# A Helical Minibinder on a Tetratricopeptide Repeat Protein: A Study in Interface Chemistry

The target is a tetratricopeptide repeat protein from *Acinetobacter*, possibly one domain of a longer chain. The binder is a minibinder of 70 residues.

Target sequence: SEPDPMLAIEYYQKAVKENFYPAINNLADIYENGSGVEQNINKAVELYNIAAEQGIAAAEWSLGLLYFNGDLVDQNIPLAQYWLQKAEANGWFPAQDLLISIDENYQKI

Starting binder sequence: MTAPEVYKKLKEEYPDDPEKLLEAVKKEAEKAKEELKDYKGDNYEAAVAEAKSFQKIANYIKAKNEVESQ

The two are predicted to dock like this:
Amino acid sequence: SEPDPMLAIEYYQKAVKENFYPAINNLADIYENGSGVEQNINKAVELYNIAAEQGIAAAEWSLGLLYFNGDLVDQNIPLAQYWLQKAEANGWFPAQDLLISIDENYQKI
Amino acid sequence: MTAPEVYKKLKEEYPDDPEKLLEAVKKEAEKAKEELKDYKGDNYEAAVAEAKSFQKIANYIKAKNEVESQ
Repeated sequence: SEPDPMLAIEYYQKAVKENFYPAINNLADIYENGSGVEQNINKAVELYNIAAEQGIAAAEWSLGLLYFNGDLVDQNIPLAQYWLQKAEANGWFPAQDLLISIDENYQKI
Repeated sequence: MTAPEVYKKLKEEYPDDPEKLLEAVKKEAEKAKEELKDYKGDNYEAAVAEAKSFQKIANYIKAKNEVESQ
């Protein structure tokens, strides 16, 4: 009698087909955290990329953090910088702080 | 105001107090979650994304504060 997480997933999958990008970002977060489903980082990254390519700043931030932290995916500082720069351009001010920190602590390429 | 705009304002309010900044962002995350319970707008999924964004910002600040406190 618990809520059926597969129904929520089906709703979000329909949103992907209809290009409802905020819902796509929310589905990615569900897979990243394993909220009601088994955690699936590859699926989360796939969905974050769809939303981030369309300028959803929360998704750009999430990808930037994933590649900066390197705990769920292999660390990739250039890719983290790329997504953080897009998030900053879209008004995501925490990305600015992290970009400054990266510039101060990692060698520029 | 969006979550990143709220963060910017809070950072300006607490520029040298990272624990107060963390508590303020956590408060905004809880407020956003409460507002979802009776959400009446026409952009629910964006509101959900907003609440999740506050939590991700809070998690980032918490991790940063823990590293810097060592």

Nothing described here has been made or tested at the bench; the structures and the effects on binding are all computed.

The binder meets the target through its helices 1 and 3, and the modelled site has three neighborhoods. The first is an aromatic and nonpolar patch: target Trp92, in a loop, with Phe93, Pro94, Leu98 and Trp61 in helices. Binder Pro4, Tyr7, Lys8, Ser53, Ile57 and Tyr60 pack here. The second is acidic. Target Asp97 pairs with binder Lys11 and hydrogen-bonds to Tyr7, while target Asp29 and Glu32 face binder Lys52 and Lys56. The third surrounds target Tyr11, Tyr12, Phe20, Ala23 and Asn26, where binder Glu45 sits, with Val48 against Asn26.

Each mutant below is compared with the incumbent, the best design so far. The starting design is the first incumbent.

## 1. P4V

The edit replaces Pro4, on binder helix 1, with valine. In the incumbent, Pro4 packs against target Trp92.

The P4V mutation is predicted to compromise affinity for the target, by a plain margin, so Pro4 stays. The mutant's modelled pose is too uncertain to yield new contacts. Both side chains are nonpolar, so polarity does not explain the loss; proline's shape may simply suit the tryptophan better.

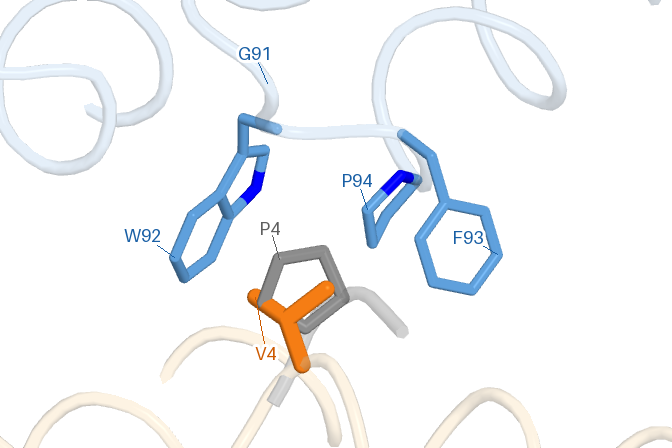
P4V in close-up, with the old side chain in gray, the new one in orange, and target residues Gly91, Trp92, Phe93 and Pro94 in blue. The close-ups each come from a single predicted structure, whose polar contacts are dashed; the text goes by what most predictions agree on, which may be fewer bonds.

## 2. K52R and S53Q

Two neighbors on binder helix 3 change together. Lys52 packs on target Asn26 and Asp29 and forms a salt bridge with Asp29; Ser53 packs on target Trp92.

If K52R and S53Q were made, binding of this binder to the target would probably be compromised, and the incumbent stands. No dependable placement emerges for either new side chain. Arginine keeps the positive charge, so the larger, polar glutamine beside Trp92 is perhaps the likelier problem, but the pair is not separated here.

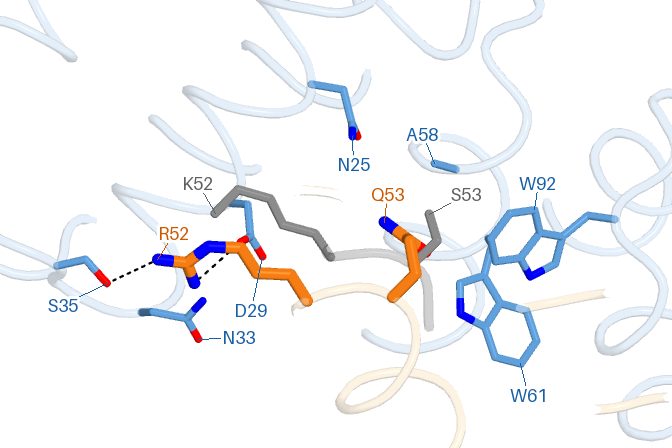
K52R and S53Q in close-up, with target residues including Asp29, Trp61 and Trp92.

## 3. K11I and E45K

K11I removes a positive charge from helix 1, where Lys11 forms a salt bridge with target Asp97. E45K reverses a charge on helix 3. Glu45 packs on target Tyr11, Tyr12, Phe20 and Ala23 and hydrogen-bonds to both tyrosines, while its backbone hydrogen-bonds to Asn26.

K11I with E45K vs. the incumbent: predicted weaker, plainly so. Neither edit is kept. The mutant's contacts cannot be read with confidence. Isoleucine cannot pair with Asp97, which probably costs something, though the share owed to each edit is unknown.

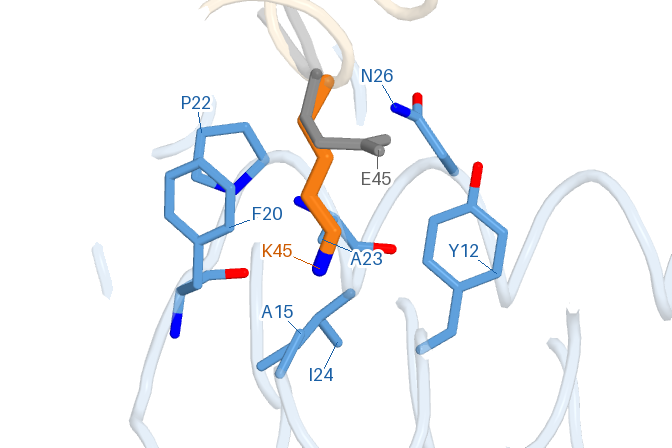
E45K in close-up, the mutant laid onto the earlier design's pose, with target residues including Tyr12, Phe20, Ala23 and Asn26.

## 4. K52H and S53F

The same two helix 3 positions change again. Lys52 still pairs with target Asp29, and Ser53 still lies against Trp92. Histidine is less reliably charged than lysine; phenylalanine brings a large aromatic ring.

The K52H and S53F mutations are predicted to spare affinity for the target: the mutant is about level with the incumbent, which is retained. The pose shifts. His52 packs on Asp29 without the salt bridge, and Phe53 reaches target Trp61, Trp92 and Pro94. Elsewhere, Lys56 loses its salt bridge with Glu32. The added aromatic packing may offset the weakened charge pairing.

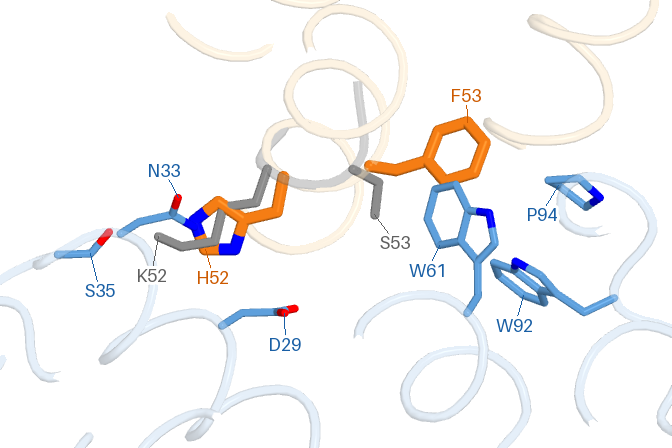
K52H and S53F in close-up, the old binder laid onto the new pose, with target residues including Asp29, Trp61, Trp92 and Pro94.

## 5. K56V and Y60V

Both edits put a small nonpolar valine on helix 3. Lys56 forms salt bridges with target Asp29 and Glu32 and hydrogen-bonds to Tyr48 and Ser62. Tyr60 packs on target Trp61 and Leu98.

If K56V and Y60V were made, binding of this binder to the target would probably be compromised, by a plain margin. Both original residues remain. The model gives no trustworthy view of the valines' contacts. Valine has no charge to offer two acidic residues and less surface to offer Trp61, so either edit could contribute.

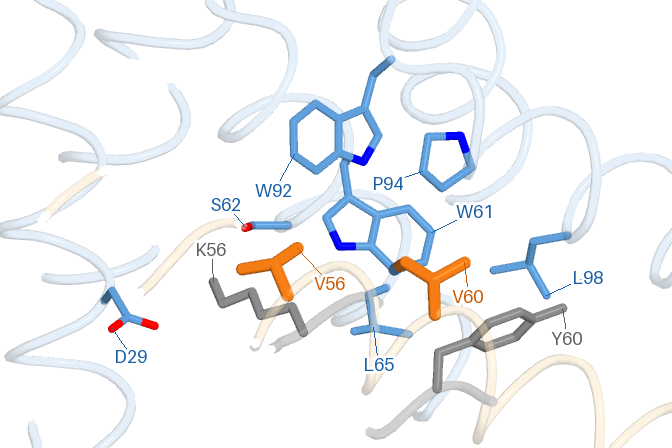
K56V and Y60V in close-up, with target residues including Asp29, Trp61, Ser62 and Leu98.

## 6. Y7F and A63N

Tyr7, on helix 1, packs on target Phe93 and Pro94 and hydrogen-bonds to Asp97. Y7F removes its hydroxyl group and keeps the ring. Ala63, on helix 3, has no lasting contact with the target; A63N makes it polar.

Y7F with A63N vs. the incumbent: predicted stronger, by a large margin. This mutant becomes the new incumbent, and both edits carry forward. Phe7 keeps its packing on Phe93 and Pro94 but gives up the hydrogen bond, while Asn63 still makes no steady contact. Binder Tyr60 and Lys64 now engage Asp97 instead. A less polar ring may suit the patch, but the gain belongs to the pair.

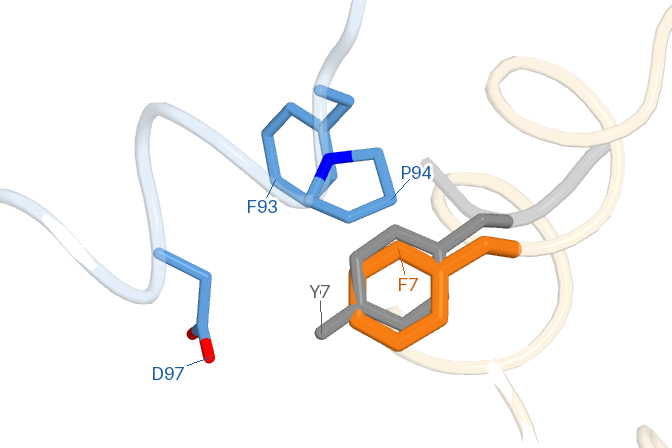
Y7F in close-up, with target residues Phe93, Pro94 and Asp97.

## 7. K11S and K56R

K11S again removes the charge that pairs with target Asp97. K56R keeps a positive charge where Lys56 bridges Asp29 and Glu32 and hydrogen-bonds to Tyr48 and Ser62.

The K11S and K56R mutations are predicted to compromise affinity for the target severely, and the incumbent keeps both lysines. The new side chains have no reliable modelled positions. Serine's lack of charge opposite Asp97 is a probable factor; whether arginine's different size also hurts cannot be told.

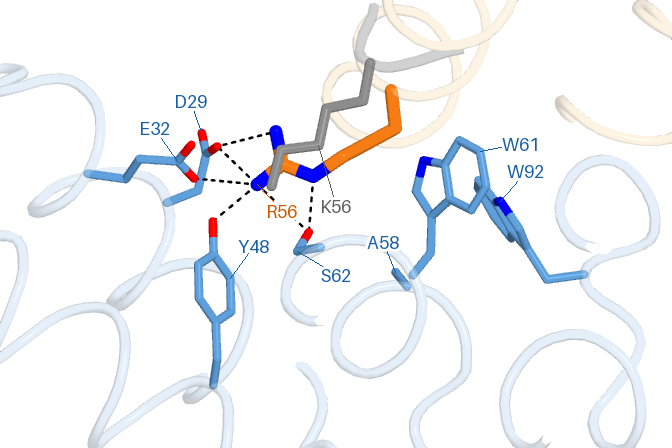
K56R in close-up, with target residues including Asp29, Glu32, Tyr48 and Ser62.

## 8. K52R and K64M

Arginine returns at position 52, where Lys52 packs on target Asn26 and Asp29 and forms a salt bridge with Asp29. Further along helix 3, K64M replaces the lysine now paired with Asp97 by an uncharged, nonpolar residue.

If K52R and K64M were made, binding of this binder to the target would probably be nearly untouched. With no clear advantage, the edits are not adopted. Arg52 retains the packing and salt bridge with Asp29, consistent with its like charge. Met64 gives up Asp97 and packs on target Phe68, a nonpolar contact that may compensate.

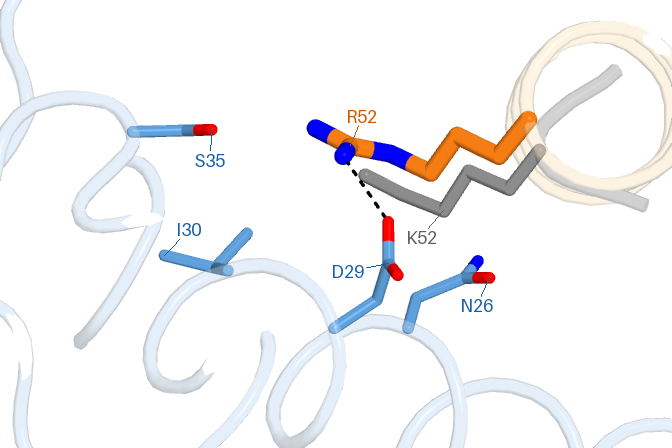
K52R in close-up, with target residues Asn26, Asp29, Ile30 and Ser35.

## 9. F7D and E45L

F7D puts a negative charge where Phe7 packs on target Phe93 and Pro94. E45L takes a charge away from Glu45, which packs on Tyr11, Tyr12, Phe20 and Ala23 and hydrogen-bonds to Tyr12 and Asn26.

F7D with E45L vs. the incumbent: predicted far weaker. Phe7 and Glu45 are retained. No new contacts can be assigned securely. A charged aspartate is poorly matched to a nonpolar patch and adds negative charge near Asp97, a likely contributor, but leucine's part remains unresolved.

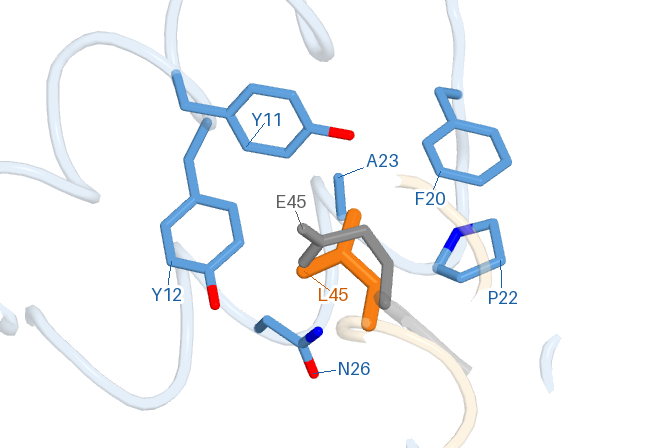
E45L in close-up, the mutant laid onto the earlier design's pose, with target residues including Tyr11, Tyr12, Phe20 and Asn26.

## 10. P4V and E45D

Valine is tried again in place of Pro4, which packs on target Trp92. E45D keeps the negative charge of Glu45 on a shorter side chain, in the same setting of Tyr11, Tyr12, Phe20, Ala23 and Asn26.

The P4V and E45D mutations are predicted to compromise affinity for the target by a large margin, and the incumbent is unchanged. The mutant's contacts stay unresolved. P4V alone was unfavorable in the starting design, so it probably contributes here; aspartate's shorter reach may add to the loss.

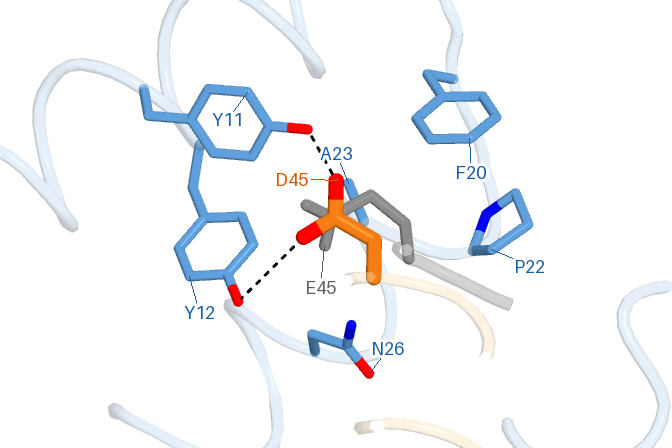
E45D in close-up, with target residues including Tyr11, Tyr12, Phe20, Ala23 and Asn26.

## 11. P4V and Y60M

P4V is now paired with a change at Tyr60, which packs on target Trp61, Asp97 and Leu98. Tyr60's side chain also hydrogen-bonds to Asp97 and to the backbone of Leu98. Methionine is nonpolar and flexible, without an aromatic ring or hydroxyl.

If P4V and Y60M were made, binding of this binder to the target would probably be badly compromised. Pro4 and Tyr60 stay. The model offers no settled arrangement for the replacements. Methionine cannot reproduce tyrosine's hydrogen bonds, a plausible cost on top of P4V's.

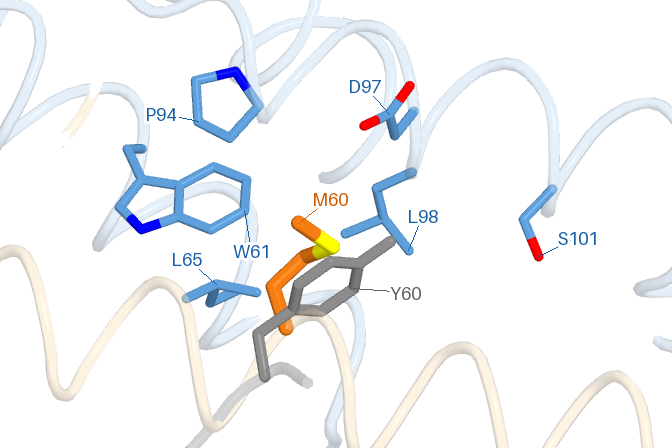
Y60M in close-up, with target residues including Trp61, Leu65, Asp97 and Leu98.

## 12. A46E and A49L

Two alanines on helix 3 are enlarged. Ala46 makes no steady contact with the target, and Ala49 only grazes target Asn26. A46E introduces a negative charge; A49L introduces a larger nonpolar side chain.

A46E with A49L vs. the incumbent: predicted stronger, by a plain margin. Both edits carry forward in the new incumbent. Glu46 packs on target Pro22, and Leu49 packs on Pro22, Asn25 and Ala58. Tyr60 loses its contacts with Asp97. The added nonpolar surface of Leu49 probably helps, although this mutant does not separate it from Glu46.

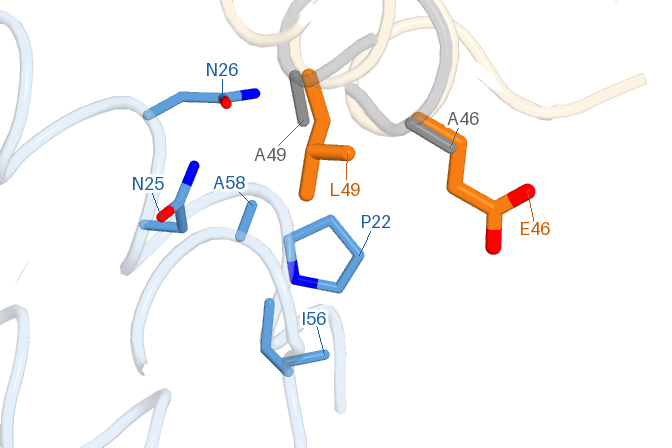
A49L and A46E in close-up, with target residues including Pro22, Asn25, Asn26 and Ala58.

## 13. E45K and Y60W

Lysine is tried again at position 45. Glu45 now packs on target Ala23 and hydrogen-bonds to Asn26 through both side chain and backbone. Y60W exchanges one aromatic residue for a larger one where Tyr60 packs on Trp61, Leu65 and Leu98.

The E45K and Y60W mutations are predicted to compromise affinity for the target, plainly, so neither is adopted. Yet Lys45 gains contacts with Tyr11, Ala15 and Phe20, and Trp60 adds Pro94 and Asp97. Leu49 loses Ala58, but the contacts as a whole do not explain the result.

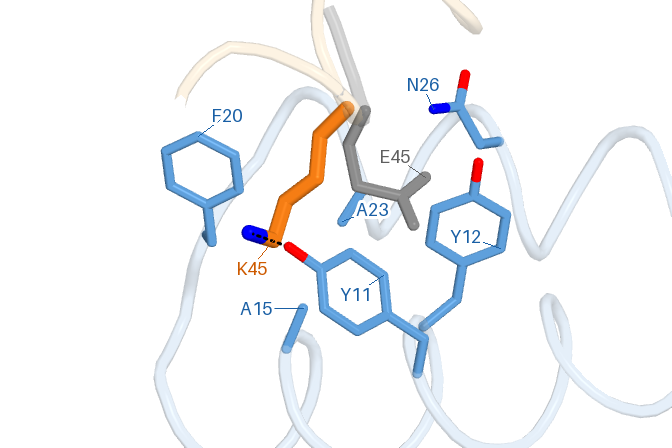
E45K in close-up, with target residues including Tyr11, Ala15, Phe20 and Asn26.

## 14. L49K

A single edit puts a charged lysine in place of Leu49, which packs on target Pro22, Asn25 and Ala58.

If L49K were made, binding of this binder to the target would probably be severely compromised. Leu49 stays. The lysine's contacts cannot be modelled securely. Because this edit stands alone, the predicted loss can be assigned to it: a positive charge is likely a poor substitute for a nonpolar side chain beside Pro22 and Ala58.

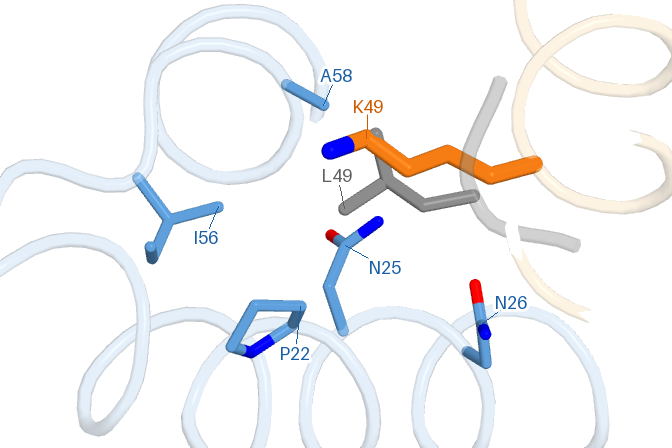
L49K in close-up, with target residues including Pro22, Asn25, Asn26 and Ala58.

## 15. V48Q and Y60L

V48Q makes a nonpolar position polar where Val48 packs on target Asn26. Y60L keeps position 60 nonpolar but removes the aromatic ring that lies against Trp61, Leu65 and Leu98.

V48Q with Y60L vs. the incumbent: predicted far weaker. Val48 and Tyr60 remain. No confident set of new contacts is available. Loss of the aromatic ring may matter, but the effect of V48Q is inseparable from it.

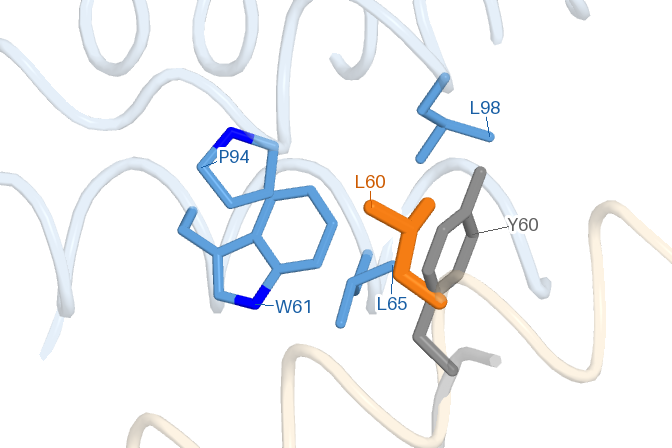
Y60L in close-up, with target residues Trp61, Leu65, Pro94 and Leu98.

## 16. F7Y and Y60R

F7Y restores the starting design's tyrosine where Phe7 packs on target Phe93 and Pro94. Y60R places a positive charge where Tyr60 packs on Trp61, Leu65 and Leu98.

The F7Y and Y60R mutations are predicted to compromise affinity for the target by a large margin. Phe7 and Tyr60 are kept. The modelled interface is too unsettled to interpret. A charged arginine is probably ill suited to these nonpolar neighbors, while the share due to F7Y is unknown.

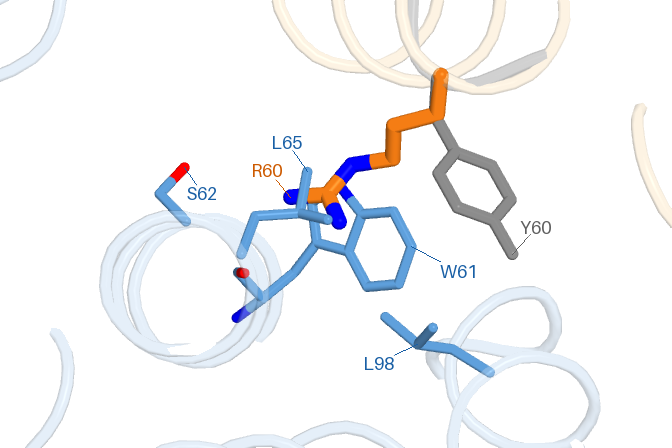
Y60R in close-up, the mutant laid onto the earlier design's pose, with target residues Trp61, Ser62, Leu65 and Leu98.

## 17. P4A and K8V

Both edits lie on helix 1. Pro4 packs on target Trp92, and Lys8 packs on Phe93. Alanine is smaller than proline; valine is nonpolar and uncharged.

If P4A and K8V were made, binding of this binder to the target would probably be strongly compromised, and the incumbent remains in place. Ala4 still touches Trp92 and Val8 still touches Phe93, while Phe7 and Tyr60 gain contacts with Asp97. The contacts do not account for so large a predicted loss.

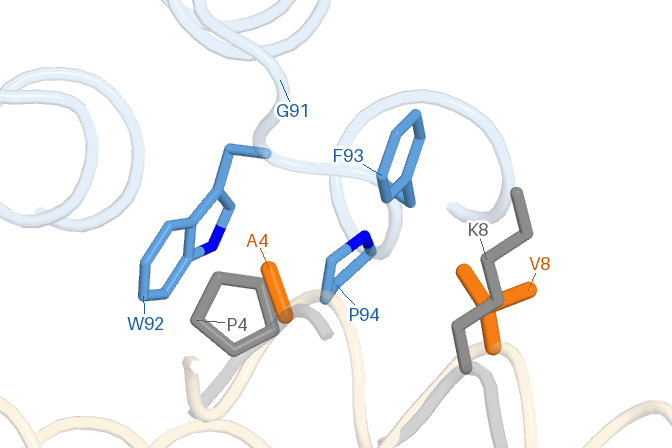
P4A and K8V in close-up, with target residues Gly91, Trp92, Phe93 and Pro94.

## 18. F54L

Phe54, on helix 3, has no steady contact with the target. The edit replaces its aromatic ring with a smaller nonpolar side chain.

F54L vs. the incumbent: predicted stronger, plainly. The edit carries forward. Leu54 also makes no steady target contact, so any benefit is probably indirect. Around it, Phe7 gains Asp97, Lys56 gains Leu65, and Ile57 exchanges Trp92 for Trp61. These shifts accompany the change but do not establish its cause.

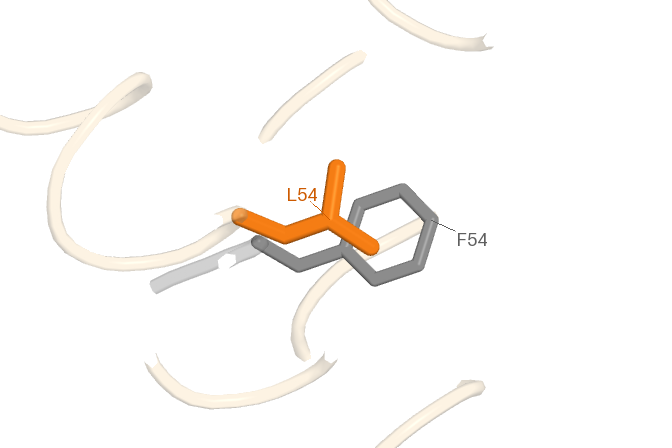
F54L in close-up, with no target residue near enough to be drawn.

## The final design

The F54L mutant is the overall best. It carries Y7F, A63N, A46E, A49L and F54L, and is predicted to bind far more strongly than the starting design.

Final binder sequence: MTAPEVFKKLKEEYPDDPEKLLEAVKKEAEKAKEELKDYKGDNYEEAVLEAKSLQKIANYIKNKNEVESQ

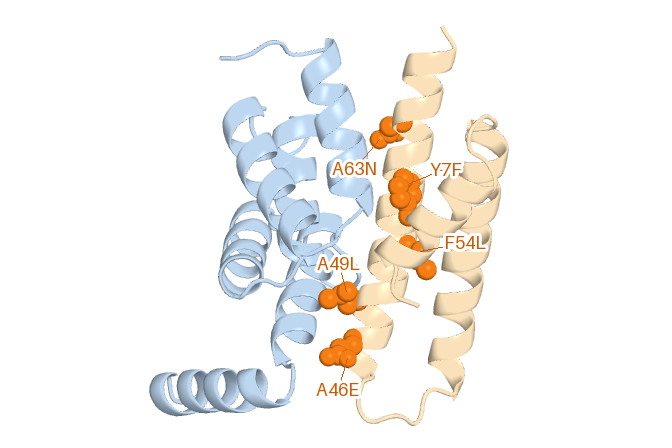
The whole final complex, with the target in pale blue, the binder in pale orange, and side chains that differ from the start as orange spheres.

## What this target wants from a binder

The predictions favor a nonpolar, closely matched surface against the target's aromatic patch. Proline is the best residue tried at position 4: valine is unfavorable even alone, and alanine fares poorly alongside K8V. Position 7 favors phenylalanine, although every test there is paired. At position 60, tyrosine outlasts valine, methionine, tryptophan, leucine and arginine, always in combined edits. Since tryptophan keeps the packing, aromaticity alone is not a sufficient rule.

Around the acidic residues, the predictions favor positive charge. Both mutants that neutralize Lys11 are weaker, each with a second edit. Position 52 accepts arginine in one pairing and histidine in another. Lysine remains the best choice tried at 56, where even arginine appears in a far weaker pair. Position 64 looks more forgiving, since methionine is tolerated beside K52R.

Near target Pro22, Asn25 and Ala58, position 49 wants a nonpolar side chain; the lone L49K edit makes this the clearest lesson about charge. Glutamate at 46 is compatible with the improved design, but its own value is untested. Glutamate at 45 outperforms lysine, leucine and aspartate, though only in paired edits. Finally, F54L shows that a residue without target contacts can still matter, so positions behind the interface deserve attention too.